# Nanobody substitutions against a Sinorhizobium acyltransferase

Target, an acyltransferase from Sinorhizobium: MFEIFAKNKELIQVSGQKVIDNSSITVKGENSSVVIAGGGMYRGAKILIESDNSSVLIEEGVIFTGSIFLKGKGRNSVRIGRGSTFGNATIICSEGSSFSCGFDCMFAWAIEVRTTDSHGIFDLATGERVNAPENISIGNHVWVAAKATLAKGTTIGDGCVVGMNSFCNRDYGVENSIIVGNPARVARSGIRWERPLLG

Starting nanobody, numbered sequentially along the chain: DVQLVESGGGLVQPGGSLRLSCAASGDTSRIYSMGWYRQAPGKQRELVATIFSSGSIDYADSVKGRFTISRDNAKNTVYLQMNSLRPEDTAVYYCNALSVGRTNRLLHYWGQGTLVTVSS

All structures were modeled, and the effects on binding are estimates that no experiment has tested.

## The CDR3 and CDR2 contacts

The first candidate, with isoleucine in place of His108 in the binder's CDR3, was a far poorer predicted binder than the starting design. Histidine had rested against target Leu11 and Gln13 and hydrogen-bonded to target Gln13 and Ser33. Isoleucine kept only the Leu11 contact, suggesting that this site needed polar atoms as well as bulk.

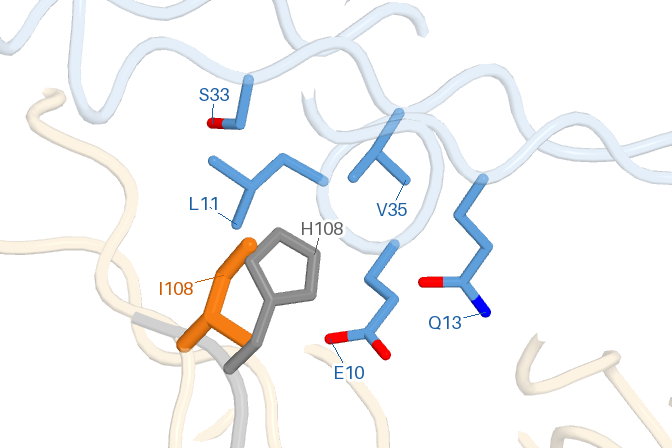
Isoleucine (new side chain, orange) in place of His108 (old, gray), with target Leu11, Gln13 and Ser33 (blue). Throughout, dashed lines are the polar contacts of just the one model drawn; the description keeps to bonds found in a majority of the models.

Predicted affinity rose with tyrosine in place of Phe52 and arginine in place of Ser54, both in CDR2. Tyrosine preserved the ring's contact with target Ala37 and added a hydrogen bond to target Gln13, a plausible source of the gain. Arginine gave up serine's bond to target Glu60 and lay against target Arg82, despite their shared charge. Both substitutions were carried forward in the current lead, the design against which the next candidates were compared.

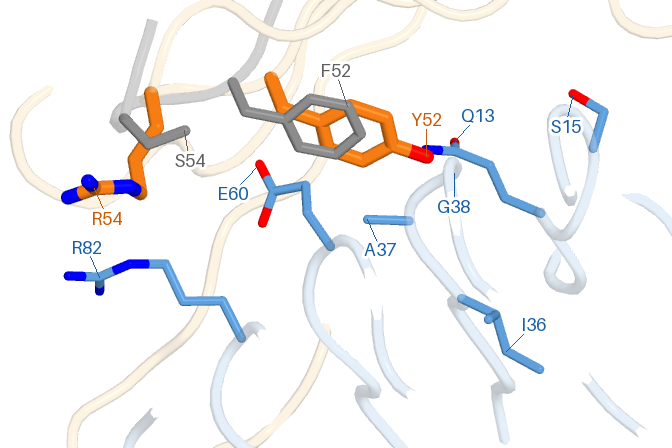
Tyrosine in place of Phe52 and arginine in place of Ser54, with target Gln13, Ala37, Glu60 and Arg82.

Asparagine in place of Asp58, together with phenylalanine in place of Leu106, ranked far worse. Aspartate had touched target Ser15 and bonded to the backbone of target Gly38, whereas asparagine bonded only to the Ser15 backbone. Phenylalanine covered leucine's patch of target Ser33, Val35, Ser55 and Leu57 and also reached Val56, but binder Asn104 lost its backbone bond to target Ser55. Either substitution could have been responsible.

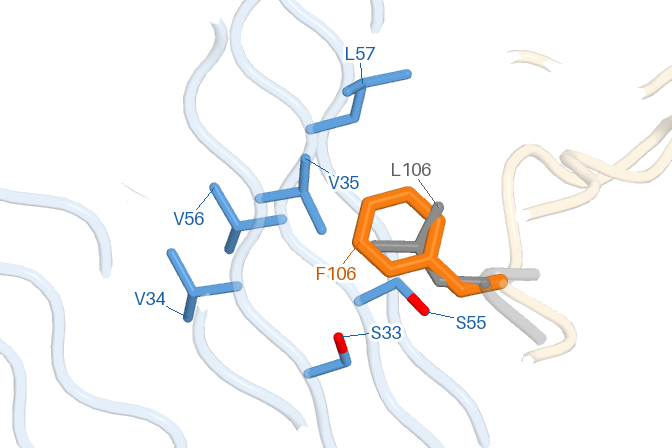
Phenylalanine in place of Leu106, with target Ser33, Val35, Ser55, Val56 and Leu57.

## Around the target's arginines

The candidate with glutamate in place of Arg54 and glutamine in place of Arg105 was inferior by the score. The binder's arginines had sat beside target Arg82 and Arg75, respectively. Glutamine kept the Arg75 contact without the repulsion, but glutamate lost the Arg82 contact and lay near target Glu60. Reversing the charge at position 54 thus exchanged one like-charge pairing for another.

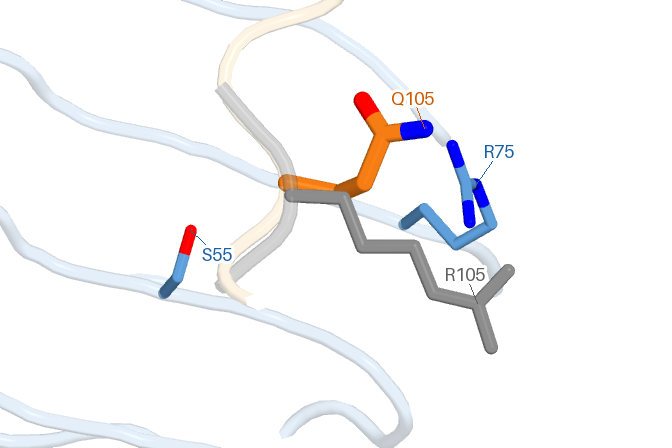
Glutamine in place of Arg105, with target Ser55 and Arg75.

Glycine in place of Arg105, combined with phenylalanine in place of Leu106, lowered predicted affinity. Glycine left target Arg75 uncovered and only grazed target Ser55 and Ser77. Phenylalanine again reached target Val56, while binder Asn104 lost its bonds to target Ser55 and Arg79. Both phenylalanine candidates had disturbed Asn104, hinting that the larger ring shifted the loop.

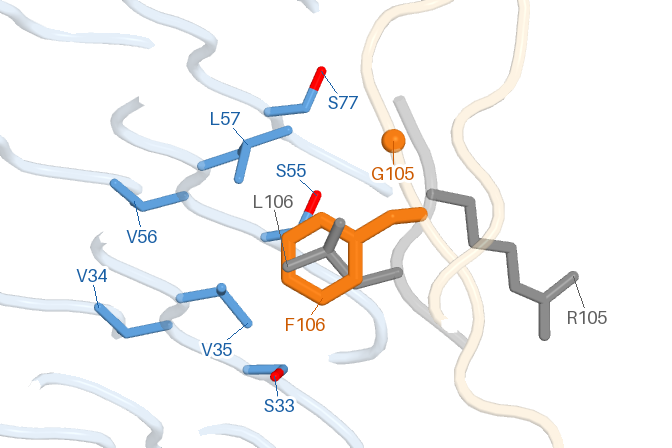
Phenylalanine in place of Leu106 and glycine in place of Arg105, with target Val35, Ser55, Leu57 and Ser77.

With serine in place of Arg54 and aspartate in place of Asn104, the ranking was essentially unchanged, and the current lead stood. Serine regained its bond to target Glu60, and aspartate turned asparagine's hydrogen bond with target Arg79 into a salt bridge. Losses elsewhere may have offset these gains, including the salt bridge from binder Arg45 to target Glu10 and the bond from binder Tyr52 to target Gln13.

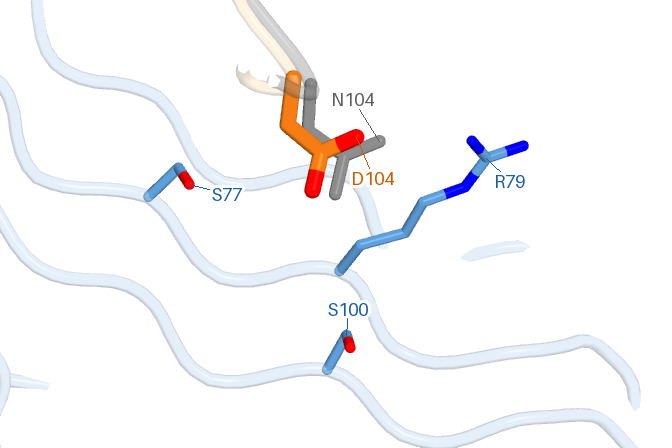
Aspartate in place of Asn104, with target Ser77, Arg79 and Ser100.

## The strand surface and target Glu60

Valine in place of Leu106 and asparagine in place of His108 gave a much poorer predicted binder. The shorter valine still met target Ser55 and Leu57 but no longer reached target Ser33 or Val35. Asparagine bonded to target Gln13 but lacked histidine's contact with target Leu11 and its bond to target Ser33. Together, the smaller side chains appeared to cover too little of this surface.

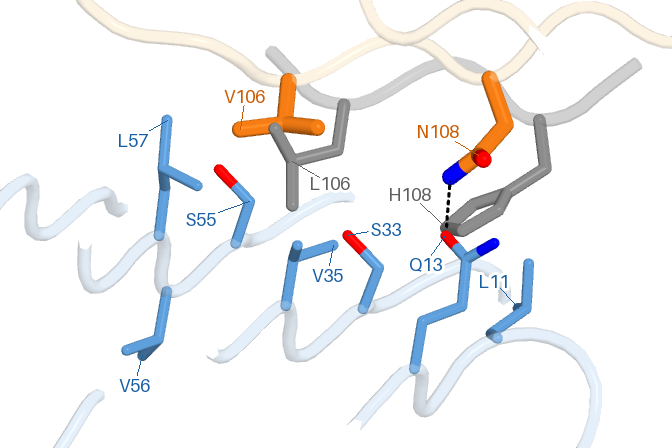
Valine in place of Leu106 and asparagine in place of His108, with target Leu11, Gln13, Ser33, Val35 and Leu57.

Asparagine in place of Tyr32, in CDR1, ranked far worse on its own. Tyrosine had lain across target Leu57 and Glu59 and hydrogen-bonded to target Glu60. The candidate could not be placed reliably on the target, so its contacts were unknown. A short amide probably could not replace both the ring's surface and the hydroxyl's reach.

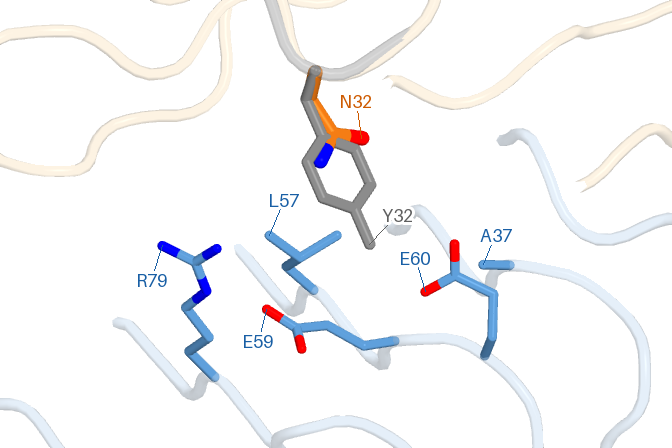
Asparagine in place of Tyr32, overlaid on the earlier design's pose, with target Leu57, Glu59 and Glu60.

Serine in place of Arg54, this time with threonine in place of Arg102, scored about level with the current lead and was not adopted. Neither residue at position 102 touched the target consistently. Serine again exchanged the contact with target Arg82 for a bond to target Glu60, and binder Arg45 and Tyr52 again lost their links to target Glu10 and Gln13. The two level results suggested that serine and arginine were comparable at position 54.

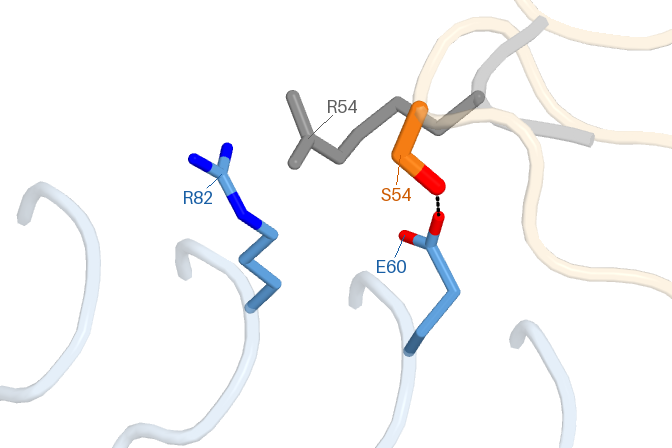
Serine in place of Arg54, with target Glu60 and Arg82.

Predicted affinity fell sharply with histidine in place of Ser56 and lysine in place of Leu106. The modeled complex was too uncertain to assign new contacts. Serine had bonded to target Glu60, and leucine had covered target Val35 and Leu57. A charge on that nonpolar patch would probably be costly, although the bulkier histidine may also have contributed.

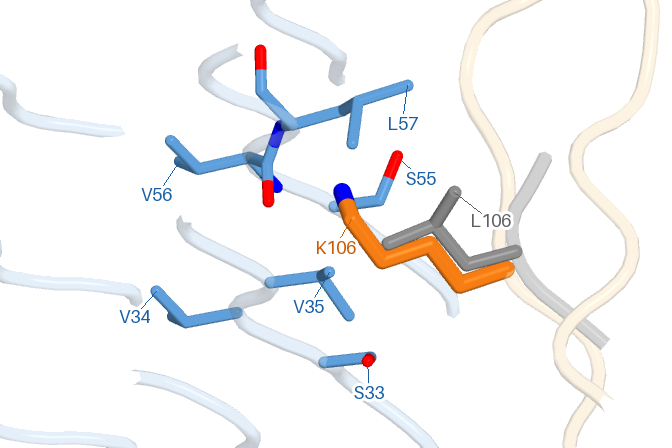
Lysine in place of Leu106, overlaid on the earlier design's pose, with target Ser33, Val35, Ser55 and Leu57.

## Along CDR3

Isoleucine in place of Val100, paired with glutamine in place of Asn104, was expected to hurt binding. Isoleucine touched target Leu57 just as valine had. Glutamine kept the backbone bond to target Ser55 but lost both the hydrogen bond and the close contact with target Arg79. The longer amide was the likelier cause, though it was not tested alone.

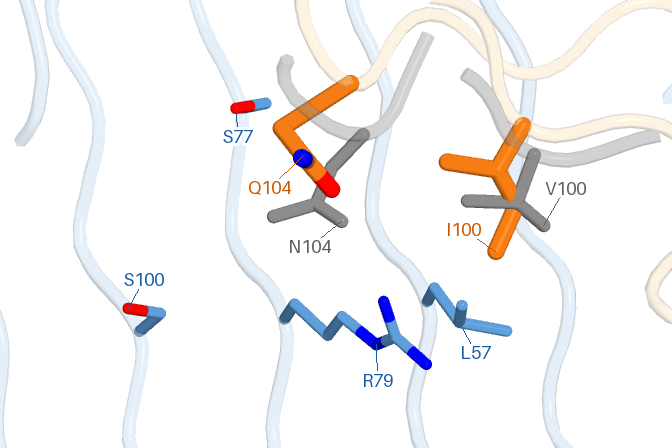
Glutamine in place of Asn104 and isoleucine in place of Val100, with target Leu57 and Arg79.

Threonine in place of Ser99 produced a better predicted binder, which became the current lead. Neither residue made a stable contact with the target, so the contacts did not explain the gain. The branched side chain may have helped to hold CDR3 in shape.

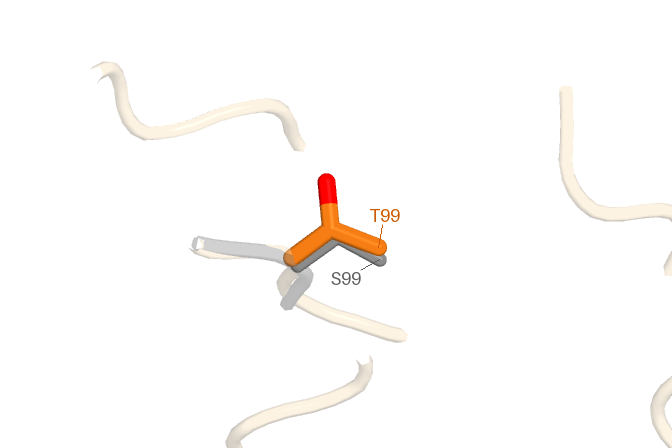
Threonine in place of Ser99, with no target residue near enough to be drawn.

## Around target Gln13 and Val35

Phenylalanine in place of Tyr52, a return to the starting residue, ranked worse. The ring still met target Ala37, but the bond to target Gln13 disappeared with the hydroxyl, and binder Ser33 also lost its bond to that glutamine. This single substitution supported a role for the tyrosine in the earlier paired gain.

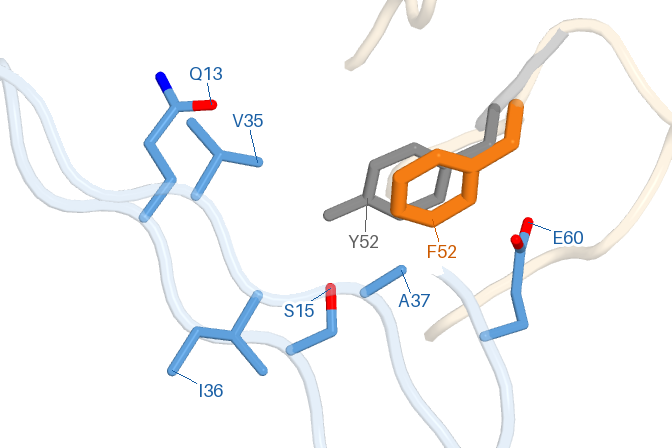
Phenylalanine in place of Tyr52, with target Gln13 and Ala37.

The candidate carrying glutamine in place of both Leu98 and Arg105 was far inferior by the score, and no dependable binding pose emerged. Leucine had rested on target Val35, and arginine against target Arg75. Because glutamine at position 105 had kept its contact in an earlier candidate, suspicion fell more on the polar amide facing Val35.

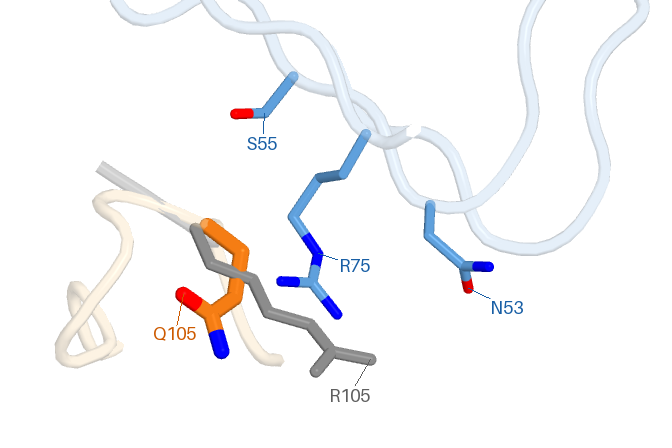
Glutamine in place of Arg105, overlaid on the earlier design's pose, with target Asn53, Ser55 and Arg75.

Predicted affinity dropped with threonine in place of the binder's Ser33 in CDR1. Serine had hydrogen-bonded to target Gln13, which threonine only brushed, and binder Trp110 lost contact with target Glu10. The added methyl group may have kept the hydroxyl from a useful orientation.

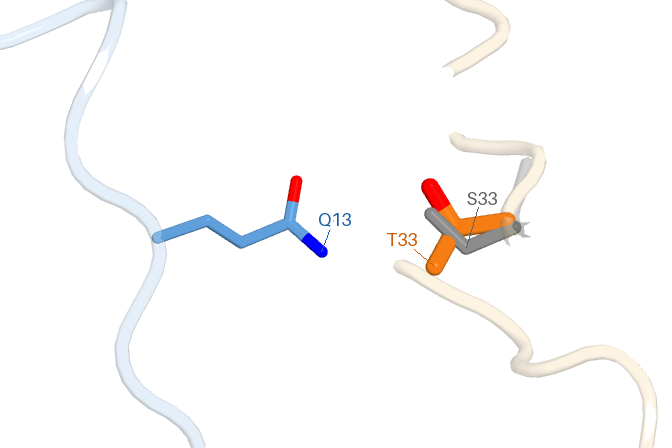
Threonine in place of binder Ser33, with target Gln13.

Glutamine in place of Thr50 and tyrosine in place of Arg54 ranked much worse. Threonine had sat against target Gln13, but glutamine made only a glancing contact with target Ser15. Tyrosine scarcely met target Glu60 or Arg82, so it reproduced neither serine's bond nor arginine's contact. Binder Ser33 and Tyr52 also lost their bonds to target Gln13, suggesting a wider disruption around that residue.

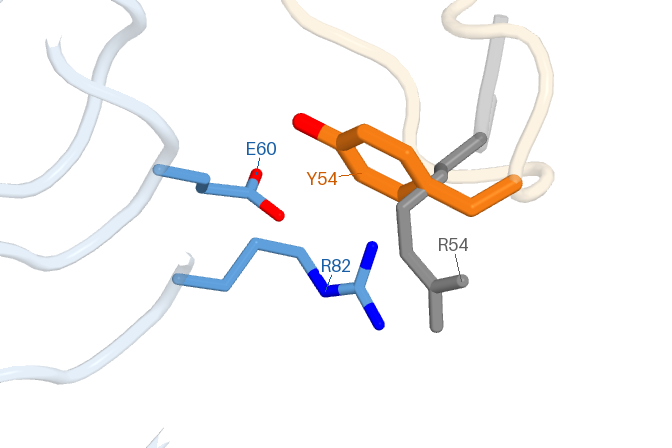
Tyrosine in place of Arg54, with target Glu60 and Arg82.

## Target Arg75 and Ser15

Isoleucine in place of Leu98, with leucine in place of Arg105, was superior by the score, and both entered the current lead. Isoleucine maintained the nonpolar contact with target Val35. Leucine lay against target Arg75 as arginine had, but without a like charge. The backbone bond to target Ser55 moved from binder Asn104 to Leu106, and binder Ser33 lost its bond to target Gln13. Relief of repulsion was a plausible benefit, but the candidates with glutamine or glycine at position 105 had not improved, and neither new substitution was tested alone.

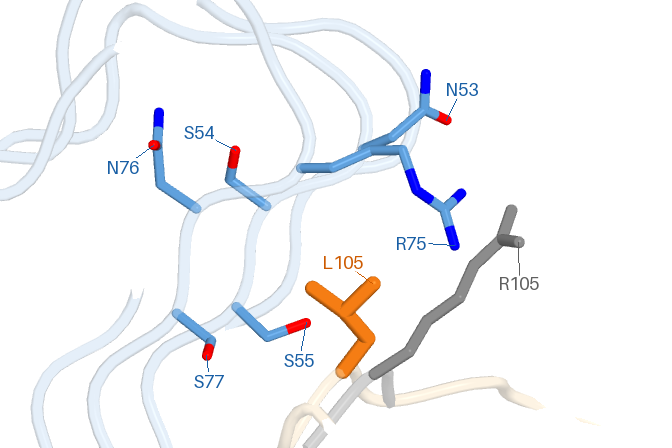
Leucine in place of Arg105, with target Ser55, Arg75 and Ser77.

Glutamine in place of Tyr52 and tyrosine in place of Asp58 made a poorer predicted binder. The new residues still touched target Ala37 and Ser15, respectively, but the hydrogen bonds to target Gln13 and Ser15 were gone. Binder Ile98 also lost contact with target Val35. New bonds from the framework to target Glu10 and from binder Asn96 to target Gln13 apparently did not compensate.

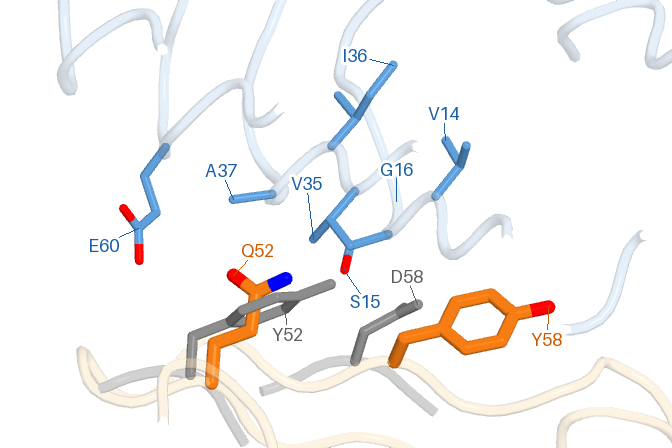
Glutamine in place of Tyr52 and tyrosine in place of Asp58, with target Ser15, Val35 and Ala37.

## The resulting design and the target's preferences

The best design carried Tyr52, Arg54, Ile98, Thr99 and Leu105. It ranked far better than the starting nanobody, and its interface was predicted with confidence.

Final sequence: DVQLVESGGGLVQPGGSLRLSCAASGDTSRIYSMGWYRQAPGKQRELVATIYSRGSIDYADSVKGRFTISRDNAKNTVYLQMNSLRPEDTAVYYCNAITVGRTNLLLHYWGQGTLVTVSS

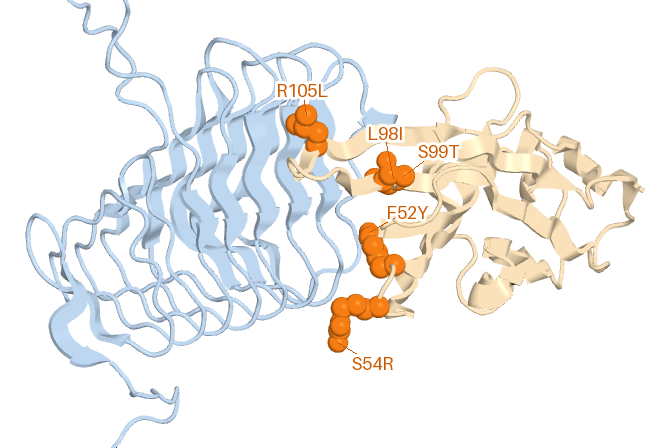
The final complex, with the target in pale blue, the binder in pale orange and the side chains that differ from the start as orange spheres.

The predictions favored aliphatic side chains over target Val35 and Leu57, supplied by binder Ile98, Val100 and Leu106. Around this patch they favored rings that could also hydrogen-bond: binder Tyr32 at target Glu60, Tyr52 at target Gln13, and His108 at target Leu11 and Ser33. Single substitutions at each of these three rings lowered predicted affinity.

At the edges, the preferred design had short polar residues, with binder Ser56 at target Glu60, Asp58 at target Ser15 and Asn104 at target Arg79. It also had a neutral leucine against target Arg75 and retained the salt bridge from binder Arg45 to target Glu10. Threonine was favored over serine at binder position 99, and the reverse held at 33.

On the evidence of paired substitutions, the predictions argued against a larger, smaller or charged residue at binder position 106, a polar one at 98, longer side chains at 50 and 104, and glutamate or tyrosine at 54.